Changing a Minibinder for a Bys1 Family Protein, One Residue at a Time

The target is a Bys1 family protein from Pseudocercospora, and the sequence shown may be one domain of it.

Target sequence: MQLSKTAKLLLLTLAVSARASQVLVNNYCLEQHWITEINGTWNSNGTWALDSGVAYITPIVGKGNSLGITKQNTYWVEDTPKLILGYSTVDGELWWSVSSYDGEPYPPKHFNVTSPSGDSGNACGEAVGYEAKNHNCKDSKVTLTLNLCAETG

Starting minibinder, the first parent sequence: QAKEMLKRASIAGKEGLVLFEEKGGKEAFKEELKEYLKNFVENNKLDEITEEDIDEVVEEAMQ

Nothing here has been measured: the structures are computed, and every reported effect rests on how a structure prediction model rates the modelled interface.

1. Q: What happens when Ala12, in the binder's first helix, becomes leucine (A12L)? In the parent sequence this small residue makes only glancing contact with the target's Ile38, Ser66 and Tyr75.
A: The change is predicted to weaken binding by a large margin, so the parent sequence stays as it was. The model finds no placement for the mutant that it trusts, which leaves no new contacts to read. A likely reason is size: leucine is much bulkier than alanine, and the space here may be too small for it.

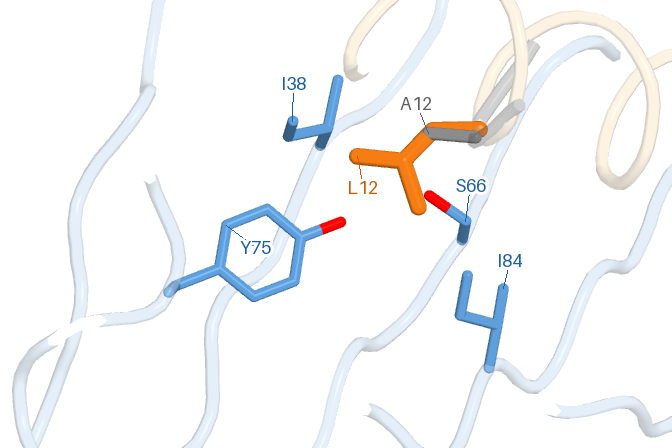
Close-up of A12L, with the old side chain in gray, the new one in orange and the target's Ile38, Ser66, Tyr75 and Ile84 in blue. Here and below, any dashes link polar atoms that lie close in one sampled model; the description keeps to bonds found in a majority of the models.

2. Q: Can a large aromatic residue replace another small one in the first helix? The change is A9Y, and Ala9 lightly touches the target's Trp76.
A: The mutant ranks lower than the parent sequence, which is kept. Tyr9 does find partners: it lies against the target's Ile38, and its side chain hydrogen-bonds to the backbone of the target's Asn39. Binder Tyr36 also gains contact with Gly40 and a hydrogen bond to the backbone of Gly64. In exchange, binder Arg8 loses its hydrogen bond to the backbone of Glu78, and binder Phe40 loses its contact with Trp76. Perhaps the bulk of tyrosine costs more in these displaced contacts than it brings.

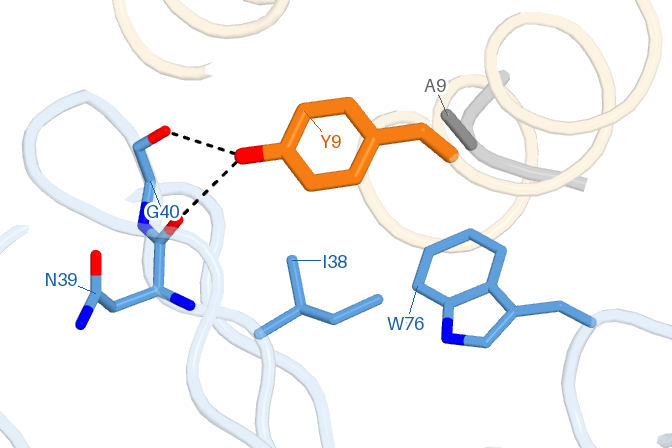
Close-up of A9Y, with the target's Ile38, Asn39, Gly40 and Trp76 drawn.

3. Q: How much does the greasy side chain of Ile11 matter? This first-helix residue rests against the target's Tyr101, and I11T swaps it for the smaller, more polar threonine.
A: The mutant comes out behind in the prediction, and the parent sequence is unchanged. No reliable pose emerges, so the fate of the Tyr101 contact is unknown. The result would fit a loss of hydrophobic surface, since threonine offers less of it to an aromatic neighbor.

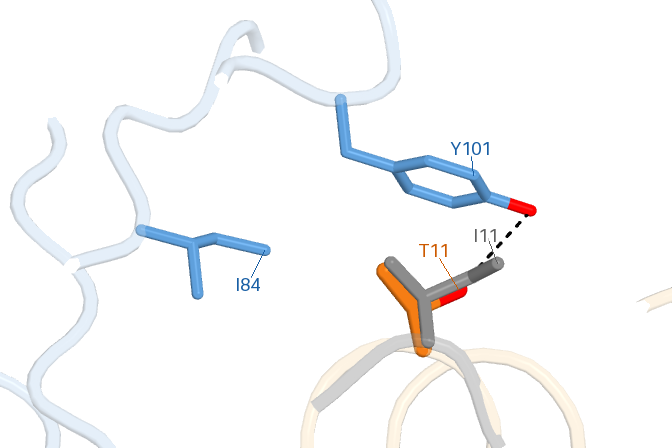
Close-up of I11T, with the target's Ile84 and Tyr101 drawn.

4. Q: Does Glu15 need its full length and charge? Its side chain, in the first helix, lies along the target's Ile84 and hydrogen-bonds to Ser97 and Ser99. The change E15N puts in asparagine, which is shorter and neutral.
A: The modelled interaction gets much weaker, and Glu15 stays in the parent sequence. The mutant's position is too uncertain to say which contacts survive. One plausible explanation is that asparagine, though polar, lacks the negatively charged group that glutamate offers to the two serines.

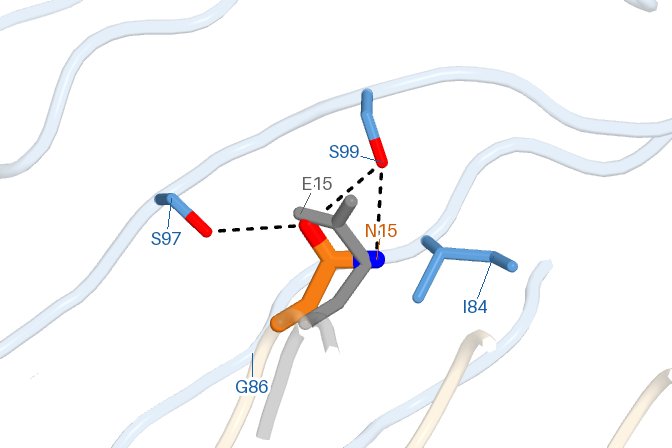
Close-up of E15N, with the target's Ile84, Gly86, Ser97 and Ser99 drawn.

5. Q: Is an aromatic ring required at position 20? Phe20, further along the first helix, sits against the target's Lys63, and F20M replaces it with the flexible, unbranched methionine.
A: The mutant ranks about level with the parent sequence, so the parent is retained. Met20 has only light contact with Lys63, less than phenylalanine had. Both side chains are hydrophobic, which may be why the swap makes so little difference to the prediction.

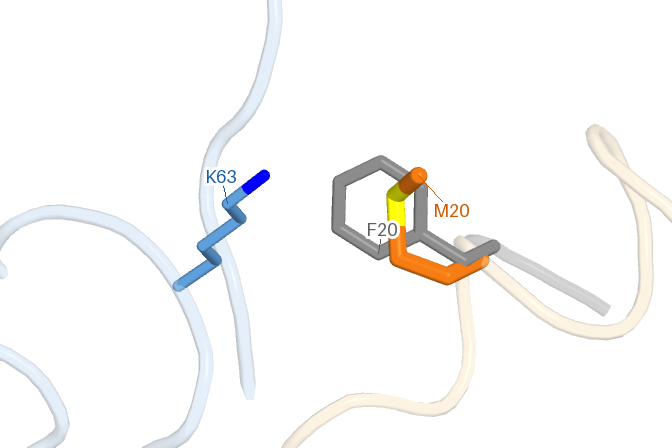
Close-up of F20M, with the target's Lys63 drawn.

6. Q: What does the hydroxyl group of Tyr36 contribute? This residue is in the second helix and just brushes the target's Ile38, Gly40 and Gly64. The change Y36F removes the hydroxyl and keeps the ring.
A: The change is predicted to strengthen binding, and the mutant becomes the new parent sequence. Phe36 now lies firmly against Ile38 and Gly40. Elsewhere, binder Phe20 gains contact with the target's Val90, while binder Glu22 loses its contact with Trp95. The gain probably reflects polarity, because a ring without a hydroxyl is better suited to a hydrophobic neighbor such as Ile38.

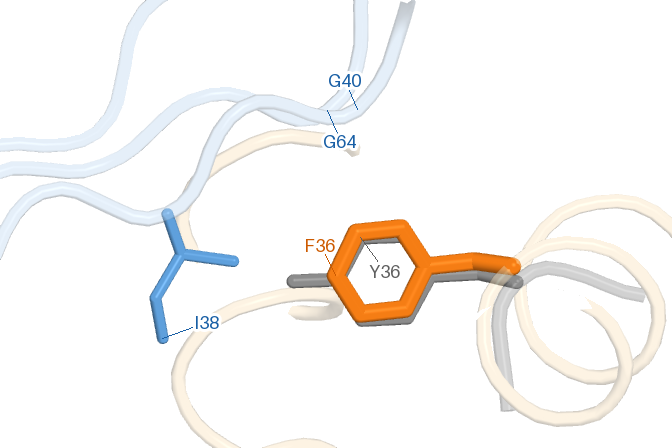
Close-up of Y36F, with the target's Ile38, Gly40 and Gly64 drawn.

7. Q: Can the side chain at position 18 be trimmed? Val18, in the first helix, packs against the target's Asn134, and V18A cuts it back to alanine.
A: The change is predicted to diminish binding, so valine remains. Ala18 keeps only a faint contact with Asn134. Two charge effects elsewhere look favorable on paper: binder Arg8 gains a salt bridge with the target's Asp79, and binder Glu4 no longer sits near the like-charged Glu78. They do not rescue the mutant, and the simplest reading is that alanine is too small to cover Asn134 well.

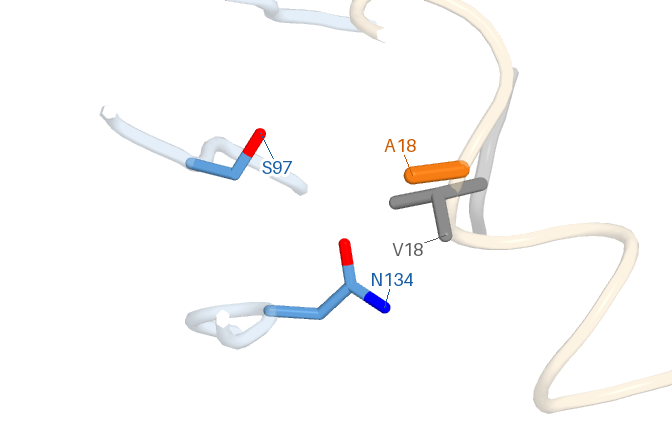
Close-up of V18A, with the target's Ser97 and Asn134 drawn.

8. Q: Would a polar ring serve at position 36? Phe36 of the current parent sequence, in the second helix, packs on the target's Ile38 and Gly40. The change is F36H.
A: The mutant falls far behind in the prediction, and Phe36 is kept. The model offers no dependable pose, so its contacts cannot be compared. Histidine is aromatic but much more polar than phenylalanine, which may make it a poor companion for Ile38.

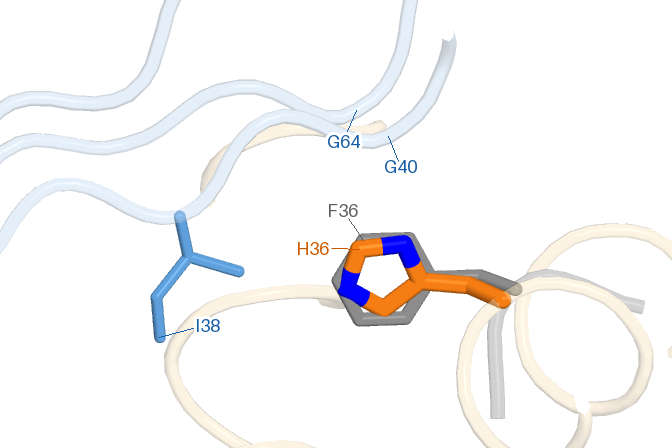
Close-up of F36H, with the target's Ile38, Gly40 and Gly64 drawn.

9. Q: And the same swap one turn further along the second helix? Phe40 rests on the target's Trp76, and F40H again exchanges phenylalanine for histidine.
A: Binding is predicted to weaken severely, and the parent sequence does not change. Once more the mutant's placement is not trustworthy, so nothing can be said about individual contacts. The likely cause is the loss of hydrophobic character beside the large, mostly hydrophobic surface of tryptophan.

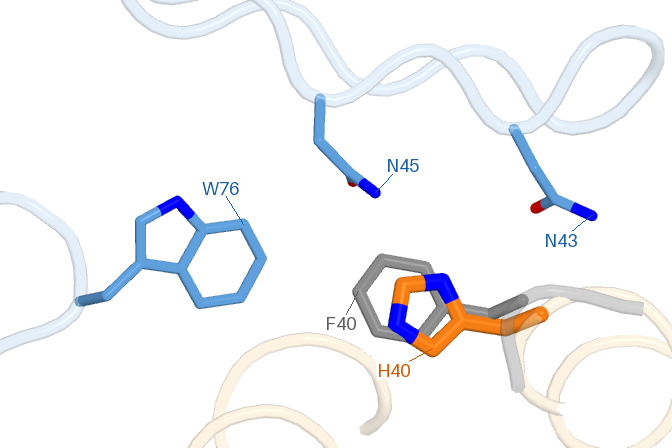
Close-up of F40H, with the target's Asn43, Asn45 and Trp76 drawn.

10. Q: What if proline is placed in the middle of the first helix? The change is L17P, at a leucine that packs on the target's Lys63 and Gly64.
A: The mutant ranks far lower, so Leu17 stays. No confident arrangement of the complex comes out of the model. Proline is well known for disrupting helices, because its ring restricts the backbone and removes a hydrogen-bonding group. A disturbed first helix could upset many contacts at once, though here that remains an inference.

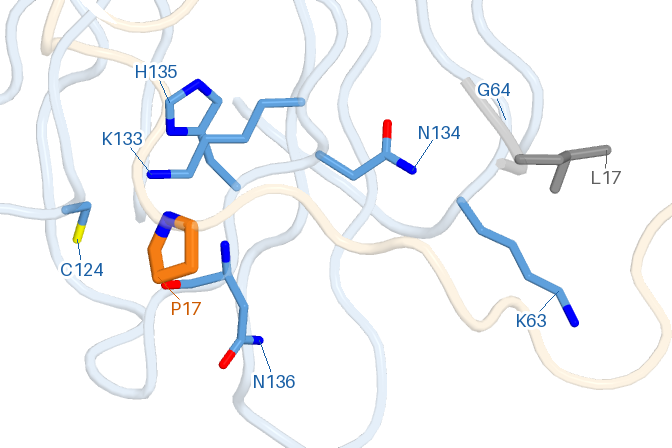
Close-up of L17P, with the mutant laid onto the earlier design's pose and the target's Lys63, Gly64, Cys124, Lys133, Asn134, His135 and Asn136 drawn.

11. Q: Does position 19 need a large hydrophobic side chain? Leu19, in the first helix, packs on the target's Ser88 and Trp95, and L19A shrinks it to alanine.
A: The prediction barely moves: the mutant is roughly equal to the parent sequence, which is carried on. Ala19 still touches Trp95 and now meets Val90 instead of Ser88. Keeping hydrophobic contact with Trp95 may be enough to offset the smaller size.

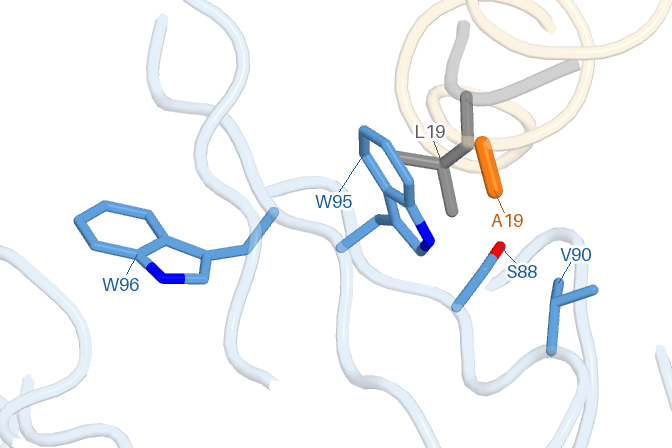
Close-up of L19A, with the target's Ser88, Val90, Trp95 and Trp96 drawn.

12. Q: Can a hydrophobic residue stand in for a charged one at position 32? Glu32, in the second helix, forms a salt bridge with the target's Lys63. The change E32M removes the charge but keeps a side chain of similar length.
A: The modelled interaction gets far weaker, and glutamate is retained. Met32 only grazes Lys63. The straightforward inference is about charge: methionine cannot pair with a positively charged lysine, however well it matches glutamate in length.

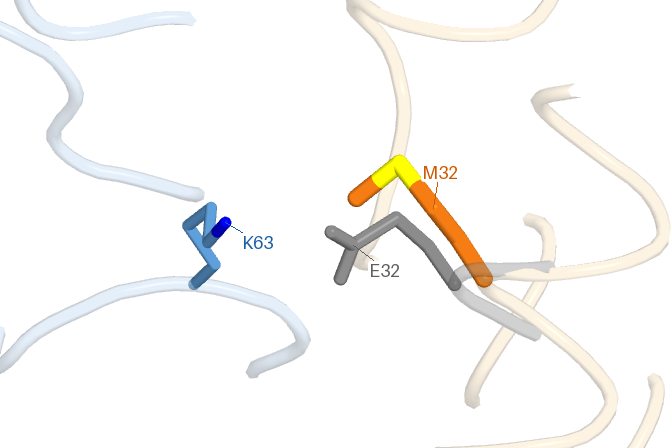
Close-up of E32M, with the target's Lys63 drawn.

13. Q: Back at Ala12, which lightly touches the target's Ile38, Ser66 and Tyr75, what does proline do? The change is A12P, again in the first helix.
A: A large drop in binding is predicted, and alanine stays in place. Pro12 packs on the target's Ile38 and Trp42, and binder Phe40 also picks up Trp42. Several contacts disappear, however: binder Met5 leaves Trp76, binder Phe20 leaves Val90, and binder Glu4 is no longer near Glu78. Such scattered shifts would fit a helix disturbed by proline.

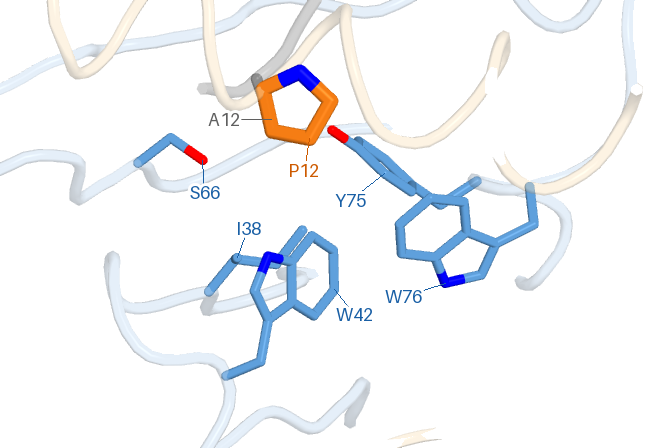
Close-up of A12P, with the target's Ile38, Trp42, Ser66, Tyr75 and Trp76 drawn.

14. Q: What if the negative charge at position 4 gives way to an aromatic ring? Glu4, near the start of the first helix, sits close to the target's Glu78, which carries the same charge. The change is E4Y.
A: The mutant comes out even with the parent sequence, so the parent is kept. Tyr4 looks busy: it packs on Trp76, Val77 and Glu78, and its side chain hydrogen-bonds to Asp79 and to the backbones of Glu78 and Asp79. Binder Arg8 gains a salt bridge with Asp79 but loses its packing on Glu78, and binder Phe20 loses Val90. The contacts do not fully explain the flat result, although the losses may cancel the gains.

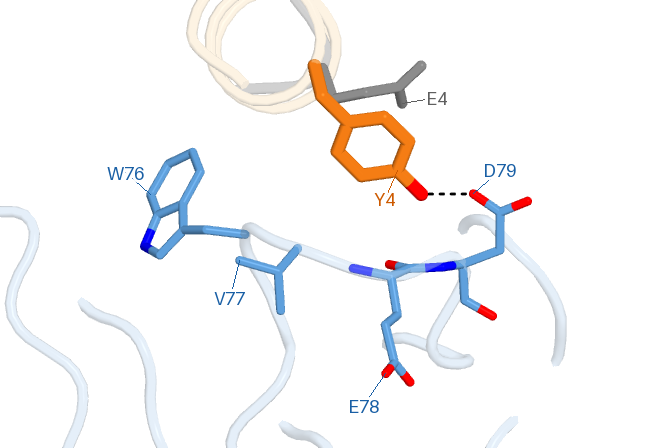
Close-up of E4Y, with the target's Trp76, Val77, Glu78 and Asp79 drawn.

15. Q: Might a polar side chain suit position 12, where Ala12 has light contact with the target's Ile38, Ser66 and Tyr75? The change is A12Q.
A: The change is predicted to weaken binding greatly, and Ala12 remains. This is surprising from the contacts alone, since Gln12 packs on all three residues and hydrogen-bonds to Ser66 and Tyr75. Binder Arg8, meanwhile, trades its salt bridge with Asp102 for one with Asp79, and binder Phe20 loses Val90. The new contacts do not account for the drop, but glutamine is again larger than alanine, and making room for it may shift the helix.

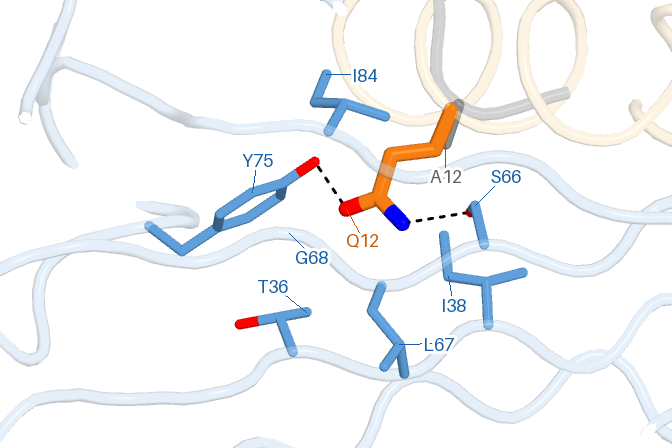
Close-up of A12Q, with the target's Thr36, Ile38, Ser66, Leu67, Gly68, Tyr75 and Ile84 drawn.

16. Q: What does a small, neutral, polar residue do at position 4? Glu4 of the parent sequence still faces the like-charged Glu78 of the target, and E4S replaces it with serine.
A: The mutant comes out ahead in the prediction and becomes the new parent sequence. The side chain of Ser4 hydrogen-bonds to the backbone of the target's Trp76, and binder Arg8 now also packs on Lys82. Losing the like charge beside Glu78 may help, but E4Y loses it too without any gain, so serine's small size may matter as well.

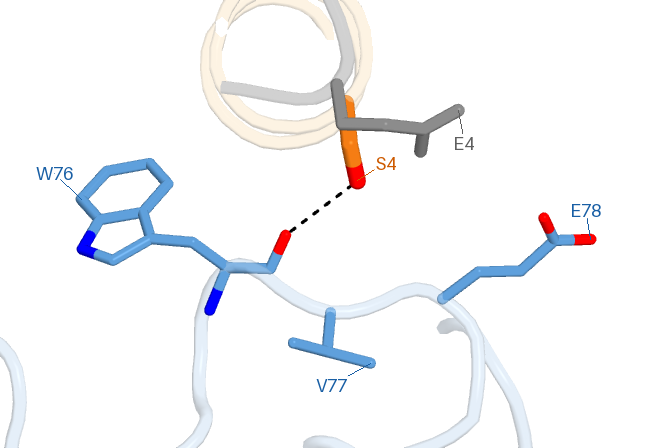
Close-up of E4S, with the target's Trp76, Val77 and Glu78 drawn.

17. Q: Could a long, charged side chain do more than Val18, which packs only on the target's Asn134? The change is V18R, in the first helix.
A: Binding is predicted to get stronger, and this mutant is the next parent sequence. Arg18 packs on Ala132, Lys133 and Asn134, and its side chain hydrogen-bonds to the backbone of Ala132, while its own backbone bonds to Asn134. Binder Glu15 also gains contact with Gly86 and Ser97. One hydrogen bond, between binder Asn39 and target Asn43, is lost. Reach is the probable advantage, as arginine extends over a stretch of the target that valine cannot cover.

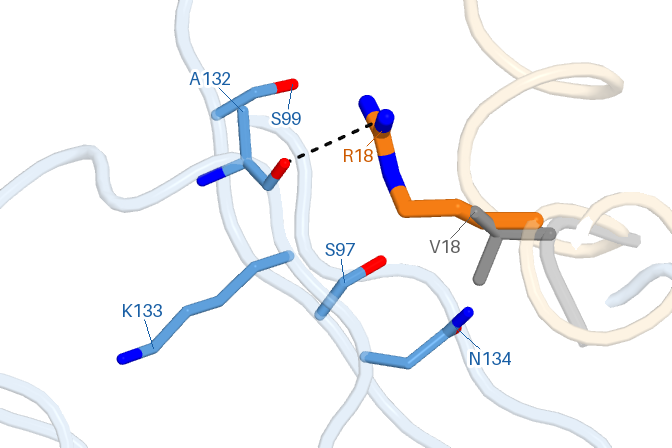
Close-up of V18R, with the target's Ser97, Ser99, Ala132, Lys133 and Asn134 drawn.

18. Q: Is a hydrogen-bonding group enough at position 18, without the length? R18S replaces Arg18, with its contacts to Ala132, Lys133 and Asn134, by the short serine.
A: The mutant ranks far below its parent sequence, so arginine stays. Ser18 keeps a hydrogen bond to Asn134 but loses the rest. Binder Leu19 also gives up a backbone hydrogen bond to Asn134, and binder Glu22 no longer packs on Trp95. Serine is probably too short to replace what arginine covers.

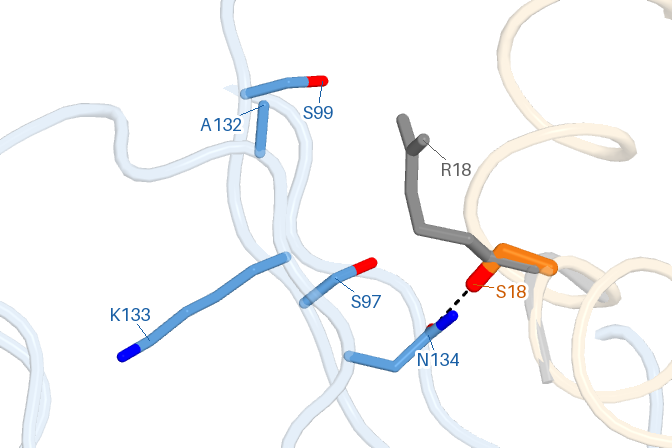
Close-up of R18S, with the target's Ser97, Ser99, Ala132, Lys133 and Asn134 drawn.

19. Q: Can tyrosine take over from Glu15? In the parent sequence, Glu15 packs on the target's Ile84, Gly86 and Ser97, and its side chain hydrogen-bonds to Ser97, Ser99 and the backbone of Val98. The change is E15Y.
A: The change is predicted to diminish binding, and glutamate is kept. Tyr15 packs on Ile84 and Ser99, and its side chain hydrogen-bonds to the backbone of Ser100, but the side-chain bonds to Ser97 and Ser99 are gone. Nearby, Arg18 loses its packing on Ala132 and Lys133. Tyrosine is bulkier and lacks glutamate's charge, and either difference could be responsible.

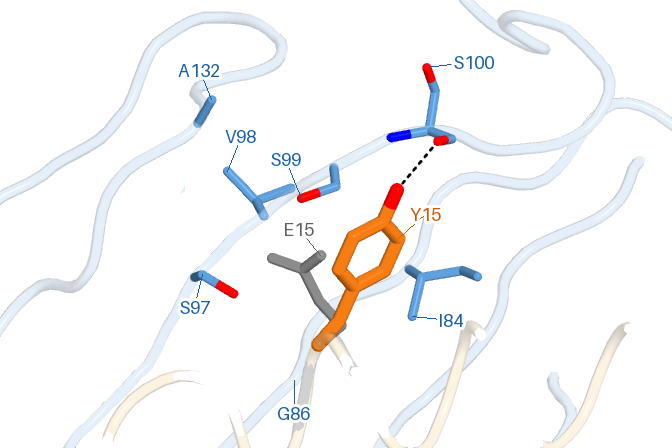
Close-up of E15Y, with the target's Ile84, Gly86, Ser97, Val98, Ser99, Ser100 and Ala132 drawn.

The best design is therefore the parent sequence that holds Y36F, E4S and V18R together. It is predicted to bind far more strongly than the starting minibinder.

Final design: QAKSMLKRASIAGKEGLRLFEEKGGKEAFKEELKEFLKNFVENNKLDEITEEDIDEVVEEAMQ

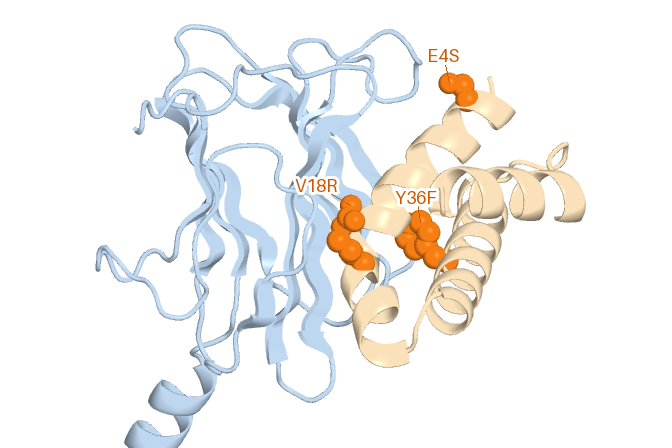
The whole final complex, with the target in pale blue, the binder in pale orange and the side chains that differ from the start shown as orange spheres.

What this target wants from a binder

The predictions favor a first helix that combines hydrophobic, polar and charged contacts. Position 15 favors glutamate, which can hydrogen-bond to Ser97 and Ser99; neither asparagine nor tyrosine replaces it. Position 18 favors a long side chain that spans Ala132 to Asn134. Arginine does this, while valine, alanine and serine all rank lower. Position 11 favors a hydrophobic residue against Tyr101. Position 4 does best with small, polar serine, since glutamate sits near the like-charged Glu78 and tyrosine brings no gain despite its many contacts.

Position 12 is best left as alanine. Leucine, proline and glutamine are all predicted to be much worse, even where they add contacts. Position 9 also favors alanine over tyrosine, and proline at position 17 is best avoided.

In the second helix, position 36 favors phenylalanine beside Ile38, ahead of tyrosine and far ahead of histidine. Position 40 likewise favors phenylalanine over histidine, next to Trp76. Position 32 favors a negative charge to pair with Lys63.

Positions 19 and 20 look more tolerant, at least of the single hydrophobic swap tried at each. The broader lesson is that more contacts do not guarantee a better prediction: a new side chain also has to fit without disturbing its neighbors.